Interface replacements in a minibinder against cytochrome c

The target was cytochrome c from Gammaproteobacteria.

Target sequence: MLRLIFLGTLLITASACARPHADGAELVVAKGCIACHGTSGKATAPSYPNLDGQWERYLRLQLMAYRSGERQNGIMNGMAATLTDEEIRALAAYYGR

Starting binder sequence: SLREDLDEWIDAIMEPGDPEESAKRKVADLEALAKRHPKLKPLVEKAKAALKKAKSKFVPSLGQYDFAFNQLMKPEIEALIAQ

Here is the predicted structure of the unmutated complex.
Amino acid sequence: MLRLIFLGTLLITASACARPHADGAELVVAKGCIACHGTSGKATAPSYPNLDGQWERYLRLQLMAYRSGERQNGIMNGMAATLTDEEIRALAAYYGR
Amino acid sequence: SLREDLDEWIDAIMEPGDPEESAKRKVADLEALAKRHPKLKPLVEKAKAALKKAKSKFVPSLGQYDFAFNQLMKPEIEALIAQ
């Protein structure tokens, strides 16, 4: 009588690692966003836009446009250049609360 | 309908396609909608006020007017939709 090998443990771990979720709170520090936009999206100087209370969709579309070059700002084009779609979504969700 | 026209205007102000255009075009488009939908007239007044604030010297870069304009308009738009 062969006992069934339980594979549920591997499936659980595979499911948990299927796509690492980008952490917006870690990303704003790691990508240097807080230097200009603050931890809460309150800009550190008047020339930088506040992101606090902004539409998440608006922020996402602007980051995508900076990355593609459709929207031009030398600082933000550089900041967005290497962001993945997942990272853009996480950053937009973080500030667009 | 008012809601369909308002949603179209909201979609337009989300788009990045006009980095060098002022928020004046956003206000002018909303004024045109308010001619068909008088309920939007109070929102036009809020948009005019938002344009003035966005043109302050504290938002000096090209295209940054749209960040300030949208941030100021968001609660006014949400309040209108919620009623």

All structures and binding changes came from a computational model and were not measured.

Variant 1. Alanine was put in place of binder Met14, which lay against target Trp55, Arg57 and Tyr58 and made a backbone hydrogen bond to Gln62. With alanine in place, predicted binding was about the same, and the starting design was retained. Ala14 only grazed target Tyr58, but new packing elsewhere, including binder Ile10 against target Trp55, may have compensated.

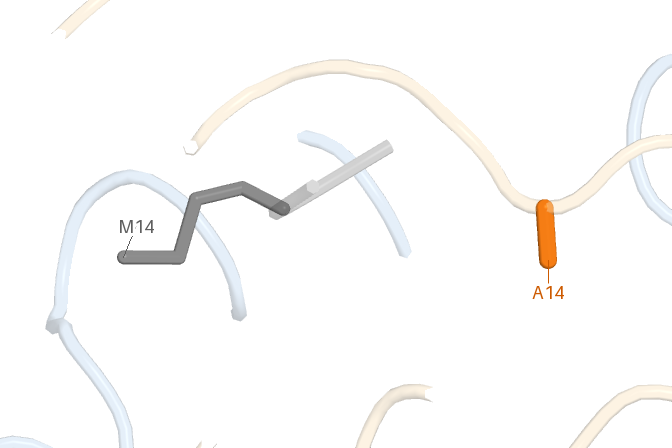
Alanine (orange) in place of Met14 (gray), with the old binder overlaid on the new pose; target residues, blue in close-ups, are too distant to appear. Here and below, any dashes link polar atoms that lie close in one sampled model; the text counts only contacts that most of the models share.

Variant 2. Phenylalanine was put in place of binder Leu80, a helix 4 residue without lasting target contact. For this replacement, predicted binding got better, and the variant became the best design so far. Phe80 also stayed clear of the target. Binder Leu62 gained contact with target Ser47, but the contacts offered no clear explanation.

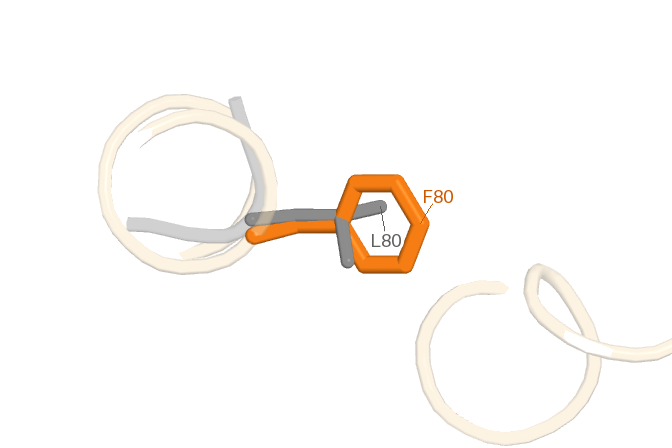
Phenylalanine in place of Leu80, with no target residue near enough to show.

Variant 3. Valine was put in place of binder Pro16, a loop residue resting on target Ala65, Glu70 and Arg71. Following the replacement, the modelled complex showed essentially unchanged binding, and proline was kept. Valine touched the same residues, suggesting that either small nonpolar side chain suited this patch.

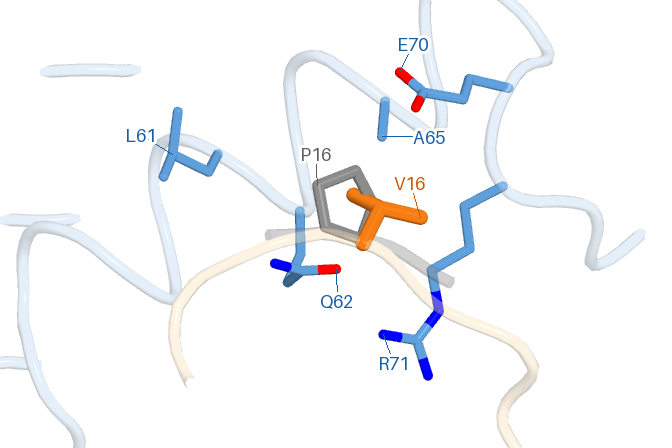
Valine in place of Pro16, near target Ala65, Glu70 and Arg71.

Variant 4. Tyrosine was put in place of binder Met14, which touched target Trp55, Tyr58 and Gln62. This variant's predicted binding was far weaker than that of the best design so far. Tyr14 held no stable target contact, and binder Pro16 left target Ala65. The bulky ring probably could not fit where flexible methionine had.

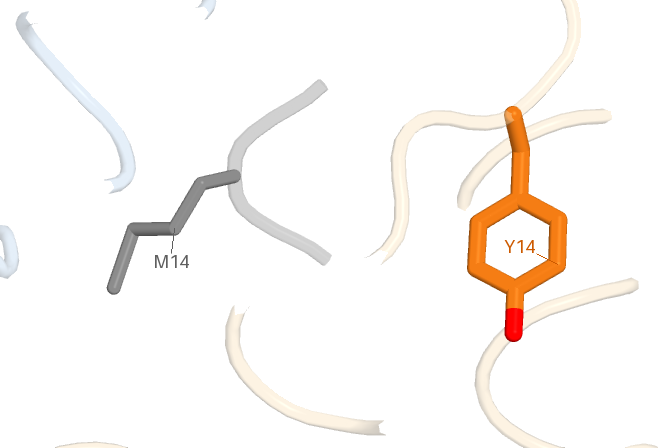
Tyrosine in place of Met14, with the old binder overlaid on the new pose and no target residue near enough to show.

Variant 5. Leucine was put in place of binder Asp66, which reached from helix 4 to form a hydrogen bond with target Tyr58 and a salt bridge with target Arg71. With leucine installed, the design was predicted to be a far inferior binder and was dropped. Both bonds disappeared, and binder Phe67 lost its packing against target Gln62 and Arg71. A nonpolar side chain presumably left aspartate's polar partners unsatisfied.

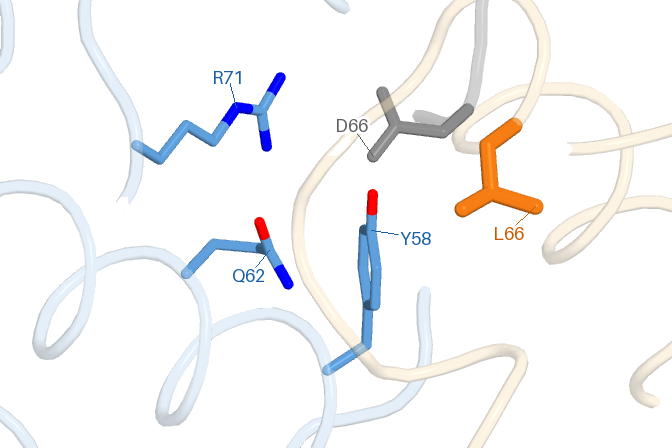
Leucine in place of Asp66, near target Tyr58, Gln62 and Arg71.

Variant 6. The binder received asparagine in place of Asp11, which formed a salt bridge with target Arg57, and glycine in place of Gln64, which lay against target Pro49. With both in place, expected binding was about the same, and neither was adopted. Asn11 hydrogen-bonded to target Arg57, while Gly64 only brushed target Pro49. Neither original side chain appeared essential.

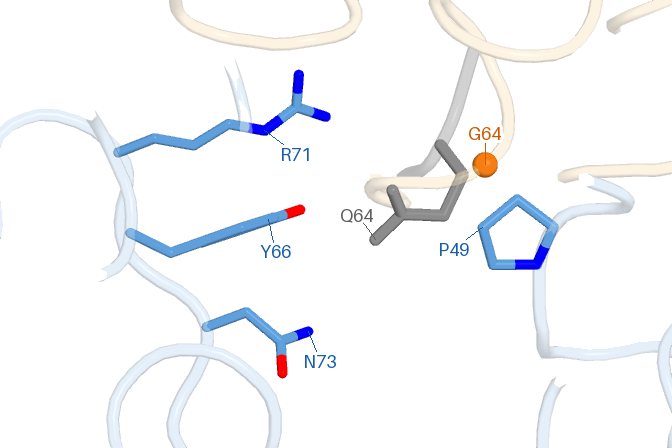
Glycine in place of Gln64, near target Pro49, Tyr66, Arg71 and Asn73.

Variant 7. The binder received isoleucine in place of Ala50, off the interface in helix 3, and arginine in place of Gln71, which hydrogen-bonded from helix 4 to target Asp52. For this pair, computed binding got better, and both joined Phe80 in the best design so far. Binder Arg71 kept a hydrogen bond to the backbone of target Asp52, added a salt bridge to its side chain and contacted target Asn50 and Gln54. Ile50 made no lasting contact. The new charge pair plausibly outweighed repulsion from nearby target Lys42, although this variant did not separate the two replacements.

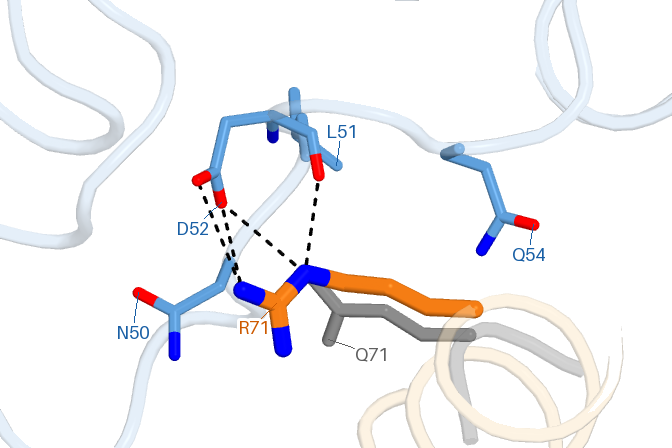
Arginine in place of Gln71, near target Asn50, Leu51, Asp52 and Gln54.

Variant 8. Glutamine was put in place of binder Asp66, the partner of target Tyr58 and Arg71. Following the replacement, the modelled complex showed impaired binding, and aspartate was kept. Gln66 hydrogen-bonded to both partners but formed no salt bridge, suggesting that neutral hydrogen bonds only partly substituted for the charge.

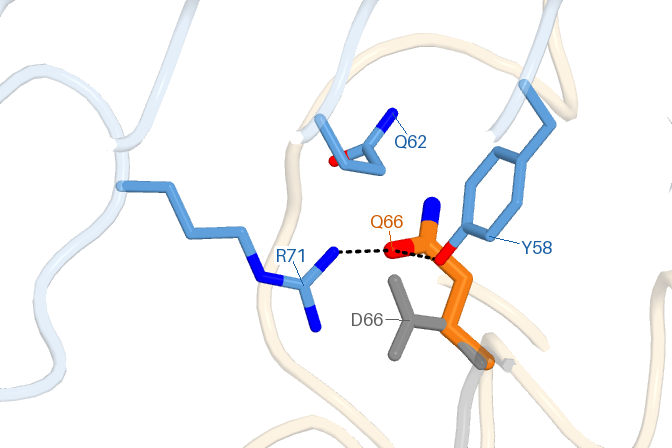
Glutamine in place of Asp66, near target Tyr58, Gln62 and Arg71.

Variant 9. The binder received tyrosine in place of Asp11 and glutamine in place of Arg71, residues that formed salt bridges with target Arg57 and Asp52, respectively. This variant's predicted binding was weaker than that of the best design so far. Tyr11 lay against target Arg57, and Gln71 hydrogen-bonded to target Asp52. Either lost bridge could have mattered, although binder Glu15 took over the pairing with target Arg57.

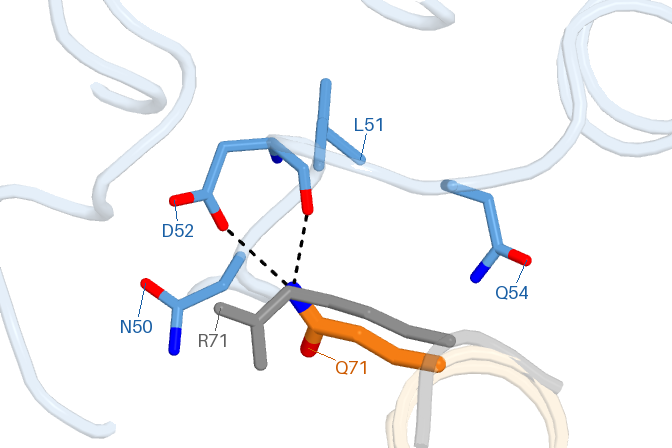
Glutamine in place of binder Arg71, near target Asn50, Leu51, Asp52 and Gln54.

Variant 10. Alanine was put in place of binder Asp66, which bonded to target Tyr58 and Arg71. With alanine installed, the design was computed to be a much poorer binder and was set aside. Ala66 only grazed target Tyr58. Like leucine, it could supply neither charge nor side-chain hydrogen bonds, which probably explained why both cost more than glutamine.

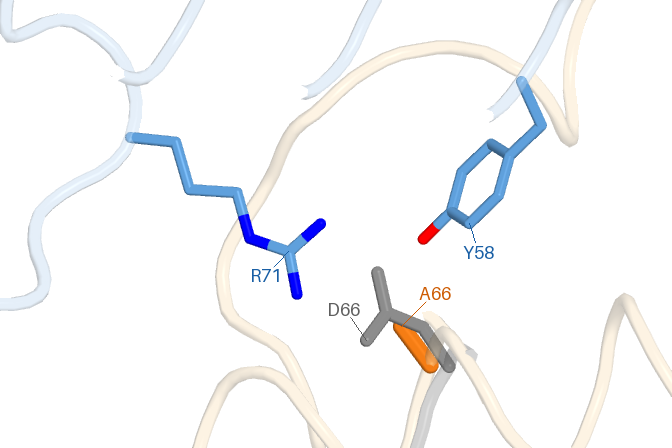
Alanine in place of Asp66, near target Tyr58 and Arg71.

Variant 11. Asparagine was put in place of binder Arg71, which engaged target Asn50, Asp52 and Gln54. With asparagine in place, the binder was predicted to bind far worse, and arginine stayed. Asn71 hydrogen-bonded to target Gln54 and the Asn50 backbone but made no bond to Asp52. It was probably too short to reach that target residue, which both glutamine and arginine had engaged.

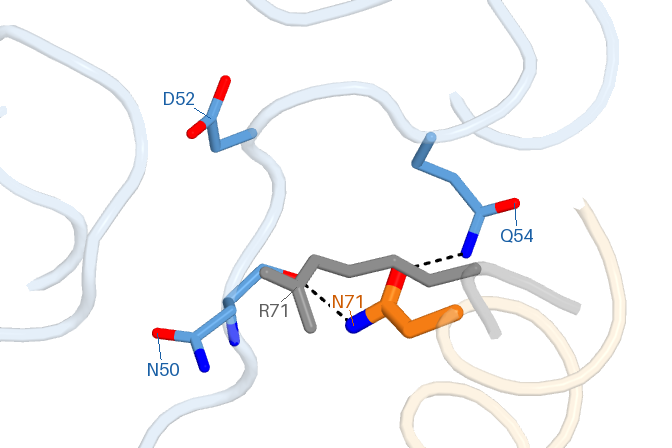
Asparagine in place of binder Arg71, near target Asn50, Asp52 and Gln54.

Variant 12. The binder received arginine in place of Met14, which rested on target Trp55, Arg57 and Tyr58, and methionine in place of Pro19, a helix 2 residue that brushed target Arg71. For this pair, predicted binding got much worse, and neither was kept. Met19 packed against target Arg71. Arg14 still touched both aromatic residues but sat close to target Arg57, which lost its salt bridge to binder Asp11. Charge repulsion was a likely cause, though Met19 could not be ruled out.

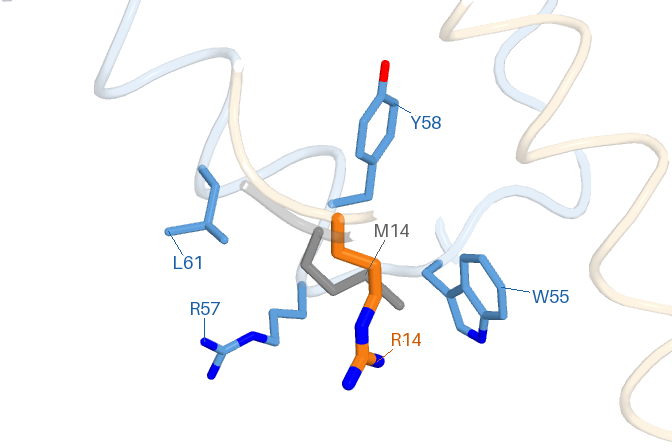
Arginine in place of Met14, near target Trp55, Arg57, Tyr58 and Leu61.

Variant 13. Histidine was put in place of binder Asn70, a helix 4 residue that touched target Tyr58 and made a backbone hydrogen bond to target Trp55. Following the replacement, the modelled complex showed severely impaired binding, and asparagine was retained. His70 still touched target Tyr58, but the Trp55 bond was lost, as was the backbone bond between binder Phe67 and target Tyr58. The larger ring may have disturbed a close fit.

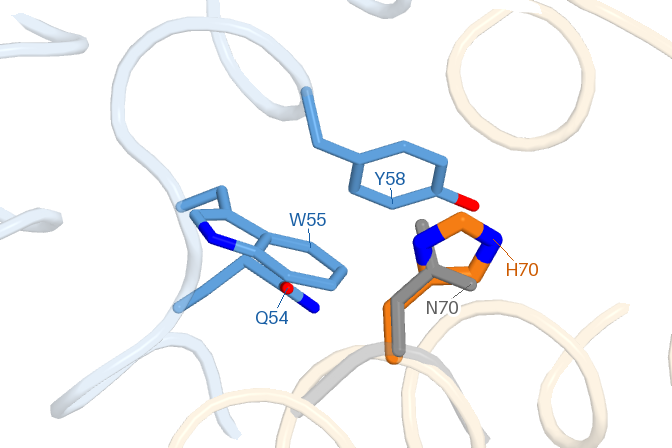
Histidine in place of Asn70, near target Gln54, Trp55 and Tyr58.

Variant 14. Aspartate was put in place of binder Met14, the helix 1 contact with target Trp55, Arg57, Tyr58 and Gln62. This variant's computed binding was far weaker than that of the best design so far. The binder shifted on the target, and Asp14 found no stable partner. A short, charged side chain seemed ill suited to this aromatic surface, despite the positive charge of target Arg57.

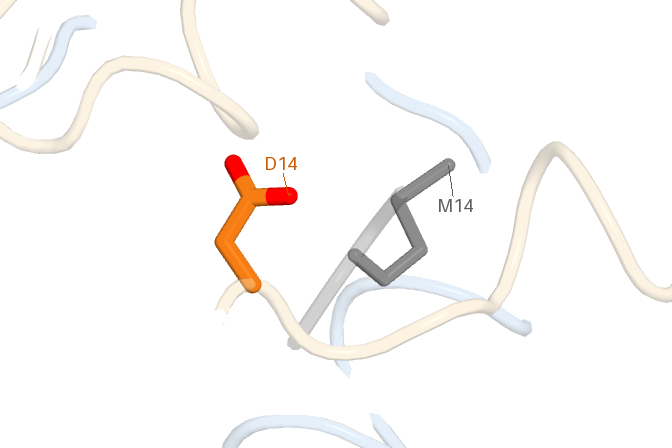
Aspartate in place of Met14, with the old binder overlaid on the new pose and no target residue near enough to show.

Variant 15. The binder received glutamine in place of Pro16, which touched target Ala65 and Glu70, and glutamate in place of Asn70, which contacted target Trp55 and Tyr58. With both installed, the design was predicted to be a far inferior binder and was discarded. The binder could not be placed reliably on the target, so no contacts explained the loss and neither replacement could be singled out.

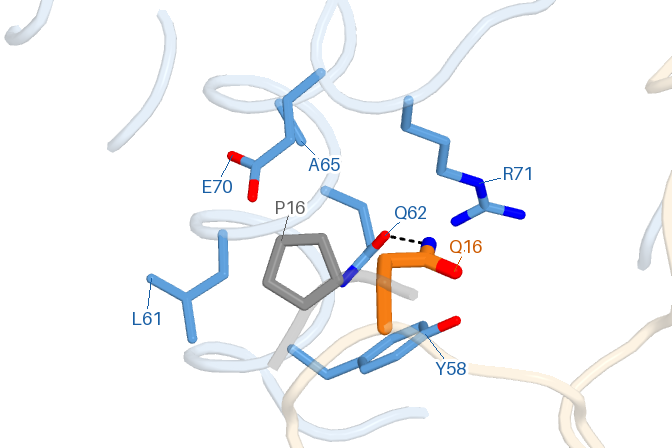
Glutamine in place of Pro16, shown with target Tyr58, Ala65, Glu70 and Arg71.

Variant 16. The binder received lysine in place of Leu62, a loop residue grazing target Asn73, and histidine in place of Phe67, which packed against target Pro49, Leu51, Tyr58, Gln62 and Arg71. With both in place, expected binding was about the same, and neither was adopted. Lys62 made no lasting contact. His67 still lay against target Pro49 and Tyr58 and added hydrogen bonds to target Tyr58, Tyr66 and Arg71, which may have offset the reduced packing.

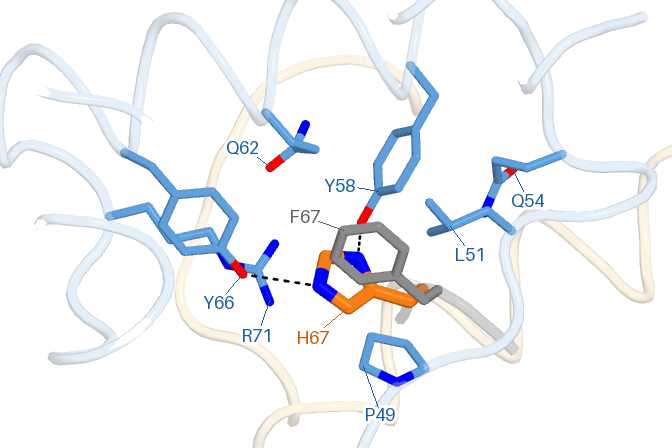
Histidine in place of Phe67, near target Pro49, Tyr58, Tyr66 and Arg71.

The best design overall was variant 7, with isoleucine in place of Ala50, arginine in place of Gln71 and phenylalanine in place of Leu80. It was predicted to bind far better than the starting design, and its interface was modelled with confidence.

Final binder sequence: SLREDLDEWIDAIMEPGDPEESAKRKVADLEALAKRHPKLKPLVEKAKAILKKAKSKFVPSLGQYDFAFNRLMKPEIEAFIAQ

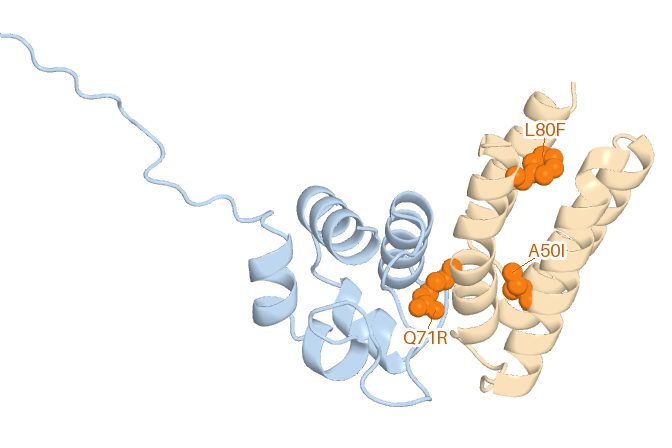
The final complex, with the target pale blue, the binder pale orange and side chains that differ from the start as orange spheres.

The predictions favored a binder that covered target Trp55 and Tyr58 with helices 1 and 4 and matched the neighboring charges. Binder position 66 did best with aspartate, facing target Tyr58 and Arg71. Binder position 71 favored a long hydrogen-bond donor that reached target Asp52, with arginine in the best design. Compact asparagine was preferred at position 70, and methionine suited position 14, where alanine was also tolerated. Position 67 carried a ring against target Pro49 and Tyr58, either phenylalanine or, in one paired variant, histidine. Binder Lys74 and Ile77 also lay on target Trp55 but were never varied, and Phe80 improved predicted binding without lasting target contact.

The predictions disfavored nonpolar or neutral residues at binder position 66, a short side chain at 71, histidine at 70, and tyrosine or aspartate at 14. Arginine at 14 and glutamate at 70 were also suspect, although each was tried only alongside another replacement.